The target is the 26 kDa periplasmic immunogenic protein.

Target sequence: MSEVTITVRGEHEERVAPERATVRVSVRAEGPERATTVDAAMRLAEPLRASLSARKETGTVREWSSRNFSVRAERPWNADGKRLAPVYYASIDFTATFDEASELSIWISDISSWDGVEVGAVDWHLTAETAARIEREVAAAAVGVAVSRAQAYAGALGLGEMTPIEIADAGLISSGQPPAPMMKARGARAFSADSAPSMEYEPEEIVVSATVEARFAAR

Starting nanobody, numbered sequentially along the chain: EVQLVESGGGLVRAGGSLRLSCAASLRNSNGWVNDMGWFRQDPGKEREFVAAINTRSGYTSYPDSVKGRFTISKDNARNAVYLQMNNLKPEDTAVYYCAVKAWDSSGPRALVYWGQGTQVTVSS

Co-folded model of the target and the binder:
């Protein structure tokens, strides 16, 4: 009856430079007639398609696509409750993936003034292979942290022998509230309220983290 | 996914002016804002339309009760809409809500998003 159970949490994180960026861009047109609004959206999209095609050929853009073509109608708000004629809204959505932040920045600078073009969020990410590797490394490091903490507790109690009993993701052993959600961070930090807005295509490092809970028998 | 932050309310004497501001955040969507506007509500009453502006055309609309006294405007660079309220009267006392009609995802119809409201009180 001299055996002590030691329950600990181990956490680790890595900061990693992004490998790729995927940007969303929309081409938008609106007008009083459906057919002419559709035609306007298609016309406004042609330079963007040409730019992406050219960059795909040179390898500047890894992949791009255009998928979500939509046409919608809404009646404007008005004070008198009148049913105003609908306004038609056409949108064509693009995504493009770049390997180089500098090439993304150049492209965004070129297209930002184009009629109908709305540049959306940039998703800075790792390749699936790199993400999986780093996730494994961070998880293993989190286990190492838990082992070191348990060894320190055992040592402080004068116990010399320690054997692992259980390892689990955060919250699977403890009955208490799990720690704040561990999220793989991607993307930009929040802007200051007093700063001029800018495009977030200069990446910050991606934080990859893991938390484990572990039990050890010590004697 | 469209978040609205209002400011500019307060206490003012009759005949005075206030400027309300509302900023829209579209962080998690390719949302497309159709209309921005202001509504007001006394406790226990229905919300009343105050002003609207179409974000593309700039078309504005006001009820007779505020026409000539209130002016709505937009700032596309800041994703913001403003309500300039001049010659305020005690009957303008209400909670003022910013509202946006937008598409925020896959649905075919635009949805209305509401701010938290800002109190405007006009004393005699």

All structures and binding outcomes here are computed predictions, so experiments might show something different.

## Round 1: S29F and V112D

True or false: S29F in the binder's CDR1, together with V112D in CDR3, is predicted to cost some binding? True, and the starting design remains the baseline.

Binder S29 has no lasting contact with the target, while V112 rests against target W77. The variant cannot be placed on the target reliably, so its contacts are unknown. A charged aspartate is probably a poor replacement for valine beside an indole ring, but the two substitutions are not tested separately.

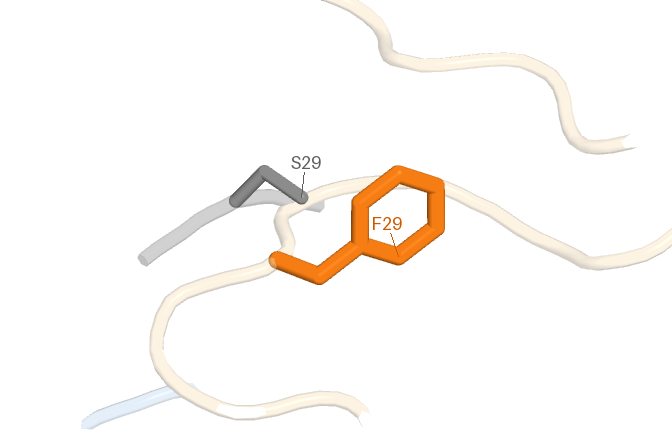
Binder S29F is shown with no target residue near enough to draw; in close-ups, old side chains are gray, new ones orange and target residues blue. Throughout, dashed lines are the polar contacts of just the one model drawn; the text goes by what most predictions agree on, which may be fewer bonds.

## Round 2: G107Q

How should the CDR3 variant G107Q rank against the baseline in predicted binding? Below it, so glycine stays.

Binder G107 only grazes target R72, and the variant's binding position is uncertain. So light a contact does not explain the loss. Glycine can adopt backbone angles that are difficult for other residues, and the loop may need that freedom.

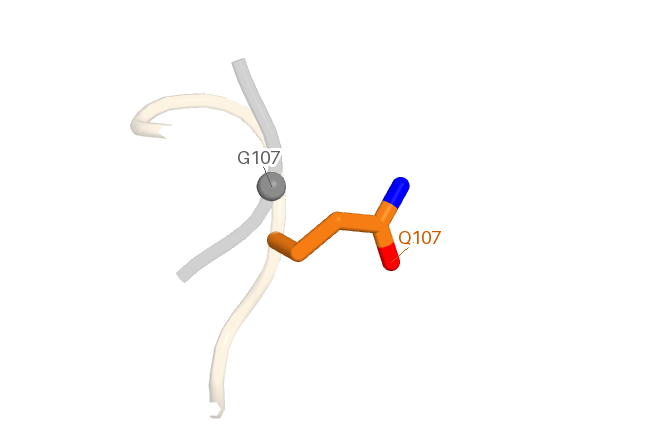
Binder G107Q is laid onto the earlier design's pose, with no target residue close enough to draw.

## Round 3: G31Q and A99S

Which word describes the predicted effect on binding of G31Q in CDR1 with A99S in CDR3? Decline. It is a large one, and neither substitution is kept.

In the baseline, the backbone of binder G31 hydrogen-bonds to target R28, and binder A99 lies against target W77. No dependable arrangement emerges for the variant. Glutamine might distort CDR1, and serine might put an unpaired hydroxyl against the tryptophan ring. Either or both could be responsible.

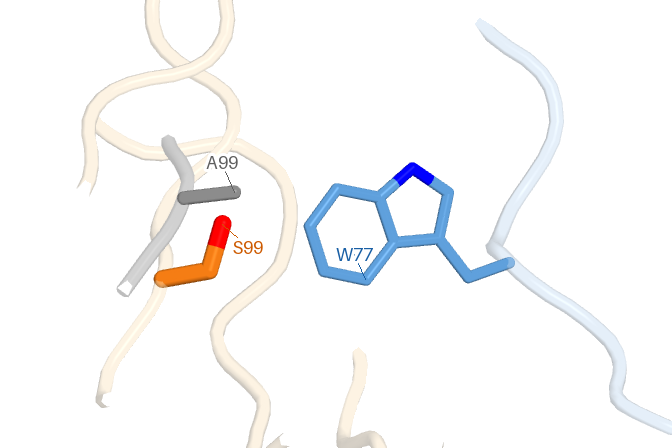
Binder A99S is shown beside target W77.

## Round 4: W103E

Is the CDR3 variant W103E expected to keep, gain or lose binding? It is predicted to lose binding, and the baseline stands.

Binder W103 spreads its rings across target R72, E74 and Y89. Where the glutamate variant would sit is unclear. Although an acid could in principle pair with target R72, it gives up the aromatic surface and may be repelled by target E74, which plausibly outweighs that attraction.

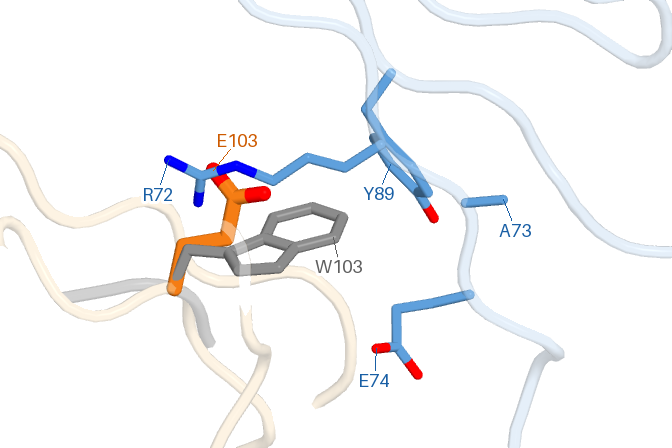
Binder W103E is laid onto the earlier design's pose among target R72, A73, E74 and Y89.

## Round 5: P108E

True or false: P108E in CDR3 is predicted to weaken binding? True, so proline is retained.

Binder P108 just brushes target R72, and the variant has no well-defined placement. The contacts leave this result unexplained. Proline restricts the backbone, so it may help by shaping the loop.

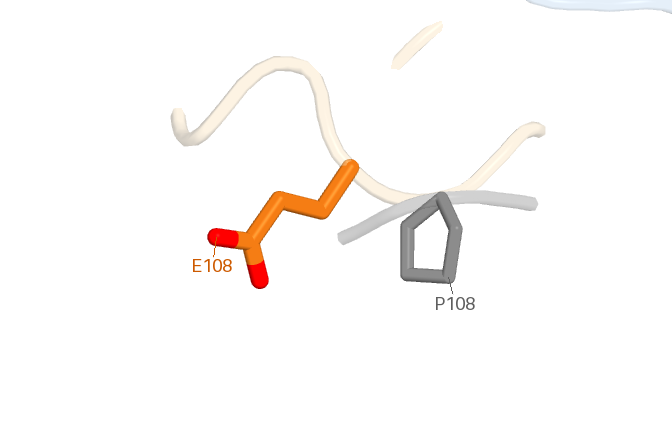
Binder P108E is shown with no target residue in drawing range.

## Round 6: K101R and P108G

Where should a variant with K101R and P108G, both in CDR3, rank in predicted binding? Below the baseline, and the pair is dropped.

Binder K101 forms a salt bridge with target E74, hydrogen-bonds to the backbone of target R75 and lies along target W77. Binder P108 hardly meets the target, and the variant's contacts cannot be assigned. Arginine keeps the charge, but its broader tip may fit less well, while glycine may loosen the loop. Their effects cannot be separated here.

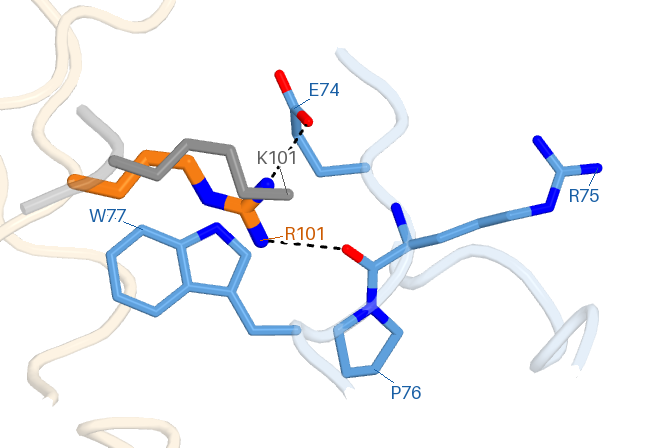
Binder K101R is shown with target E74, R75, P76 and W77.

## Round 7: G31A and K101Y

What is predicted for binding when G31A in CDR1 accompanies K101Y in CDR3? Decline. The drop is steep, and the baseline is unchanged.

At stake are binder G31's backbone bond to target R28 and binder K101's contacts with target E74, R75 and W77. The variant yields no trustworthy complex. Tyrosine cannot supply lysine's positive charge, and even a methyl group may crowd position 31. Both variants that replace G31 fare very poorly, which suggests a need for glycine, although each carries another substitution.

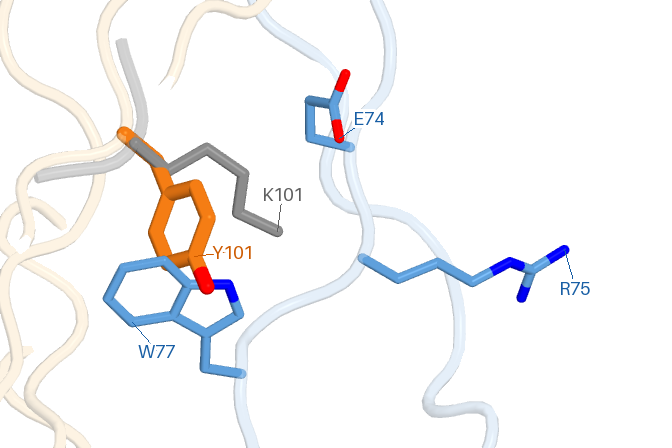
Binder K101Y is laid onto the earlier design's pose beside target E74, R75 and W77.

## Round 8: P108F

Would the binder be expected to keep, gain or lose binding with P108F in CDR3? A loss is predicted, so the substitution is set aside.

Proline's contact with target R72 is marginal, and the phenylalanine variant cannot be positioned with confidence. Glutamate and phenylalanine each do worse at binder position 108, as does glycine in a pair. That such different residues share an outcome suggests that proline's backbone constraint is what matters.

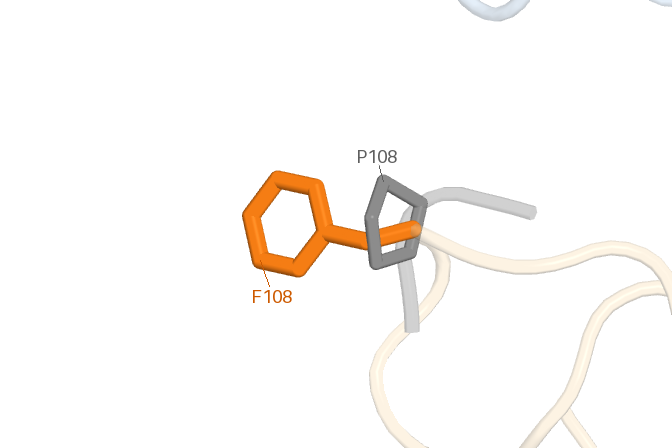
Binder P108F is shown with no target residue near enough to include.

## Round 9: A110K

True or false: A110K in CDR3 is expected to cost the binder some of its binding? True. The predicted loss is large, and alanine stays.

Binder A110 sits against target E74 and hydrogen-bonds to it through the backbone. Lysine might seem a natural partner for that acid, but the variant finds no clear binding position. A long side chain probably interferes with the close approach that a backbone bond requires. Opposite charges help only where the side chain fits.

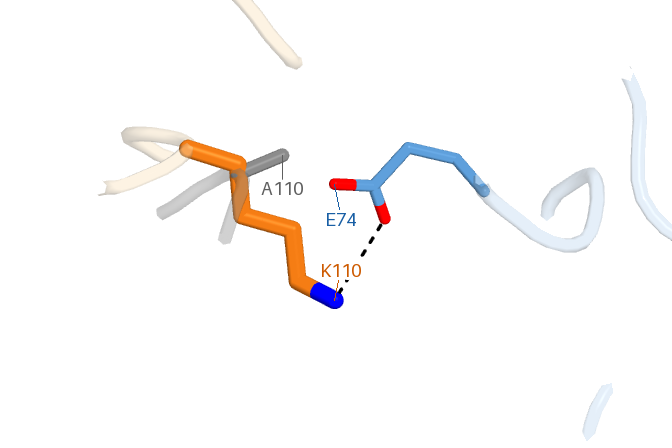
Binder A110K is shown next to target E74.

## Round 10: F49V

How does the framework variant F49V rank against the baseline in predicted binding? Above it, and it becomes the new baseline.

Binder F49 lies against target N78 and A79, whereas the smaller valine touches only A79. Elsewhere, binder S61 gains a hydrogen bond to target N78 and packing against target A79, and the backbone of binder G107 gains a hydrogen bond to target R72. Removing the bulky ring may let the target loop settle more snugly against the nanobody.

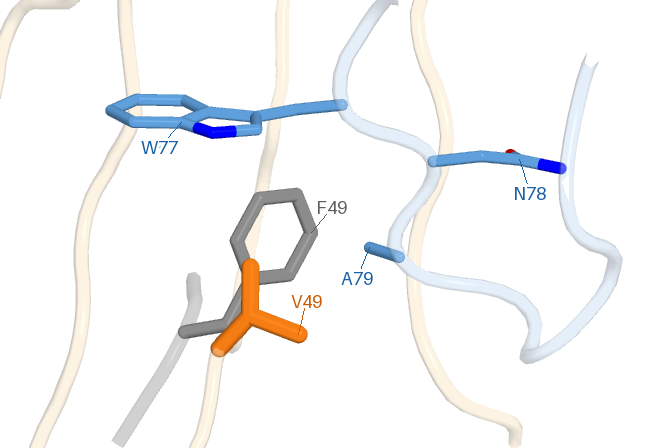
Binder F49V is shown with target W77, N78 and A79.

## Round 11: N54L and W103F

What verdict sums up the predicted effect of adding N54L in CDR2 and W103F in CDR3? Improvement. Both join F49V in the baseline.

Binder N54, which hydrogen-bonds to target Y89 in the starting design, only skims target P76 once F49V is present. Leucine makes fuller contact with that proline, a sensible nonpolar match. Binder F103 keeps tryptophan's contacts with target R72, E74 and Y89, so a smaller aromatic ring seems sufficient.

Target E74 also switches its salt bridge from binder K101 to binder R109, and binder W32 regains contact with target A29. Neither substitution can be credited alone.

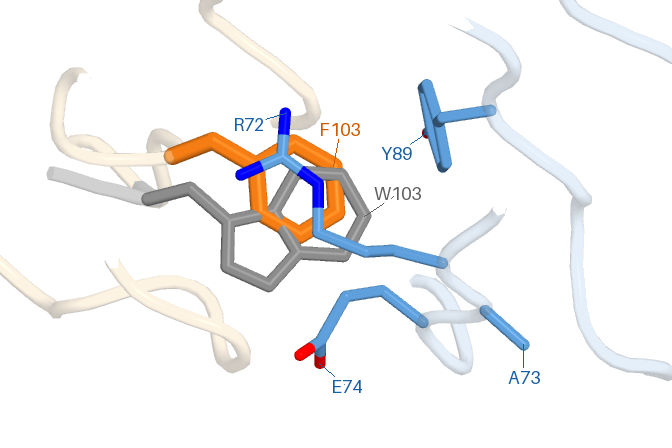
Binder W103F is shown among target R72, A73, E74 and Y89.

## Round 12: L54R

Is L54R in CDR2 likely to keep, gain or lose binding? It is predicted to gain binding, and arginine is carried forward.

Like leucine, binder R54 rests against target P76, but it adds a salt bridge with target E30 and a hydrogen bond to target Y89. Its hydrocarbon stem appears to do leucine's job while its charged tip reaches polar partners. Because the substitution is made alone, the gain can be attributed to it.

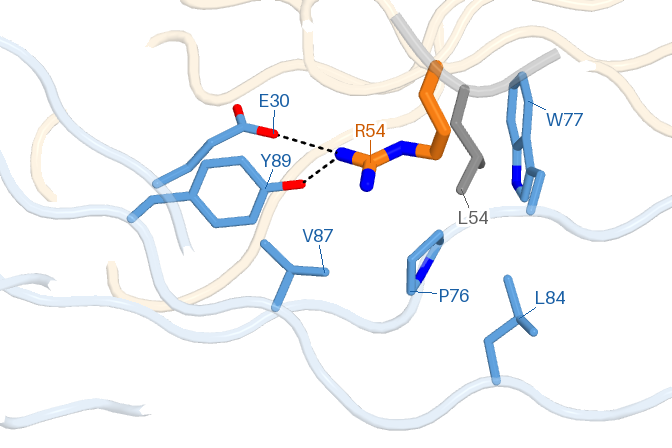
Binder L54R is shown with target E30, P76, W77, L84, V87 and Y89.

## Round 13: S106E

True or false: S106E in CDR3 is predicted to reduce binding? False. Predicted binding is about the same, and the baseline keeps serine.

Binder S106 makes only glancing contact with target R72. Glutamate ends up near target D93, another negative charge. The expected repulsion has no clear cost, perhaps because the side chain can move or is screened by water.

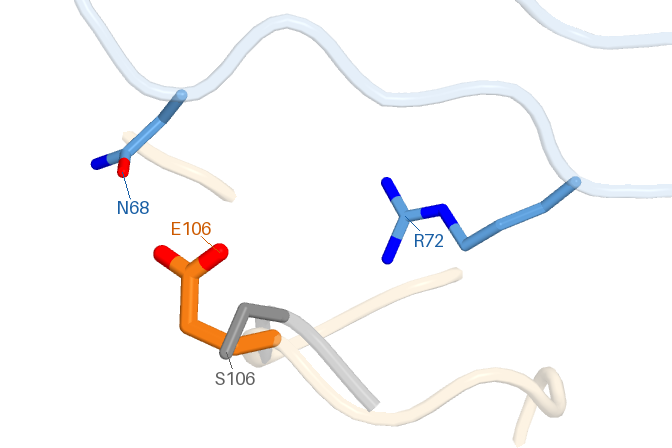
Binder S106E is shown with target N68 and R72.

## Round 14: S29D

How should the CDR1 variant S29D rank in predicted binding? Roughly level with the baseline, which stays as it is.

In this baseline, binder S29 hydrogen-bonds to the backbone of target A121. Aspartate makes no persistent contact, so that bond apparently contributes little.

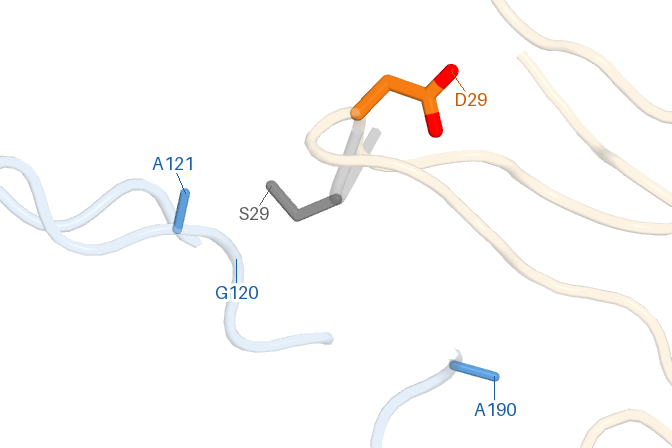
Binder S29D is shown with target G120, A121 and A190.

## What this target wants

The best design carries F49V, N54R (reached through leucine) and W103F. Its predicted binding is far better than that of the starting design, and its interface is modelled with moderate confidence.

Final sequence: EVQLVESGGGLVRAGGSLRLSCAASLRNSNGWVNDMGWFRQDPGKEREVVAAIRTRSGYTSYPDSVKGRFTISKDNARNAVYLQMNNLKPEDTAVYYCAVKAFDSSGPRALVYWGQGTQVTVSS

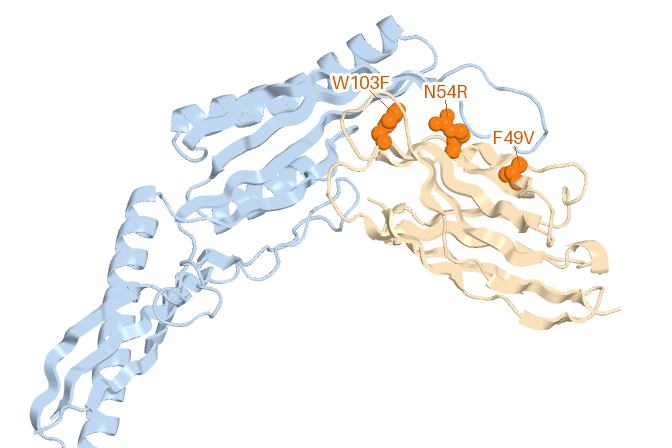
The whole final complex shows the target in pale blue and the binder in pale orange, with side chains that differ from the start as orange spheres.

The predictions favor a binder that surrounds target W77, here with D35, F39, A52, A99, K101 and V112. Beside this cluster, valine is preferred to phenylalanine at binder position 49, with binder S61 hydrogen-bonding to target N78 and A79. Arginine does best of the residues tried at binder position 54, where it reaches target E30, P76 and Y89.

Along the target's strands, the predictions favor an aromatic residue at binder position 103, against target R72, E74 and Y89. Target E74 is met by a small residue at binder position 110 and a positive charge, supplied in the final design by binder R109. Binder W32, never varied, covers target R28, A29, Y89 and A90, while the backbones of binder N30 and G31 bond to target R28.

The predictions argue against an acid at binder position 103, a long side chain such as lysine at 110, and replacement of G107 or P108, which may shape CDR3. Changes to binder G31, A99, K101 and V112 also look risky, though that evidence comes only from paired substitutions. Acids at binder positions 29 and 106 are tolerated but bring no predicted gain.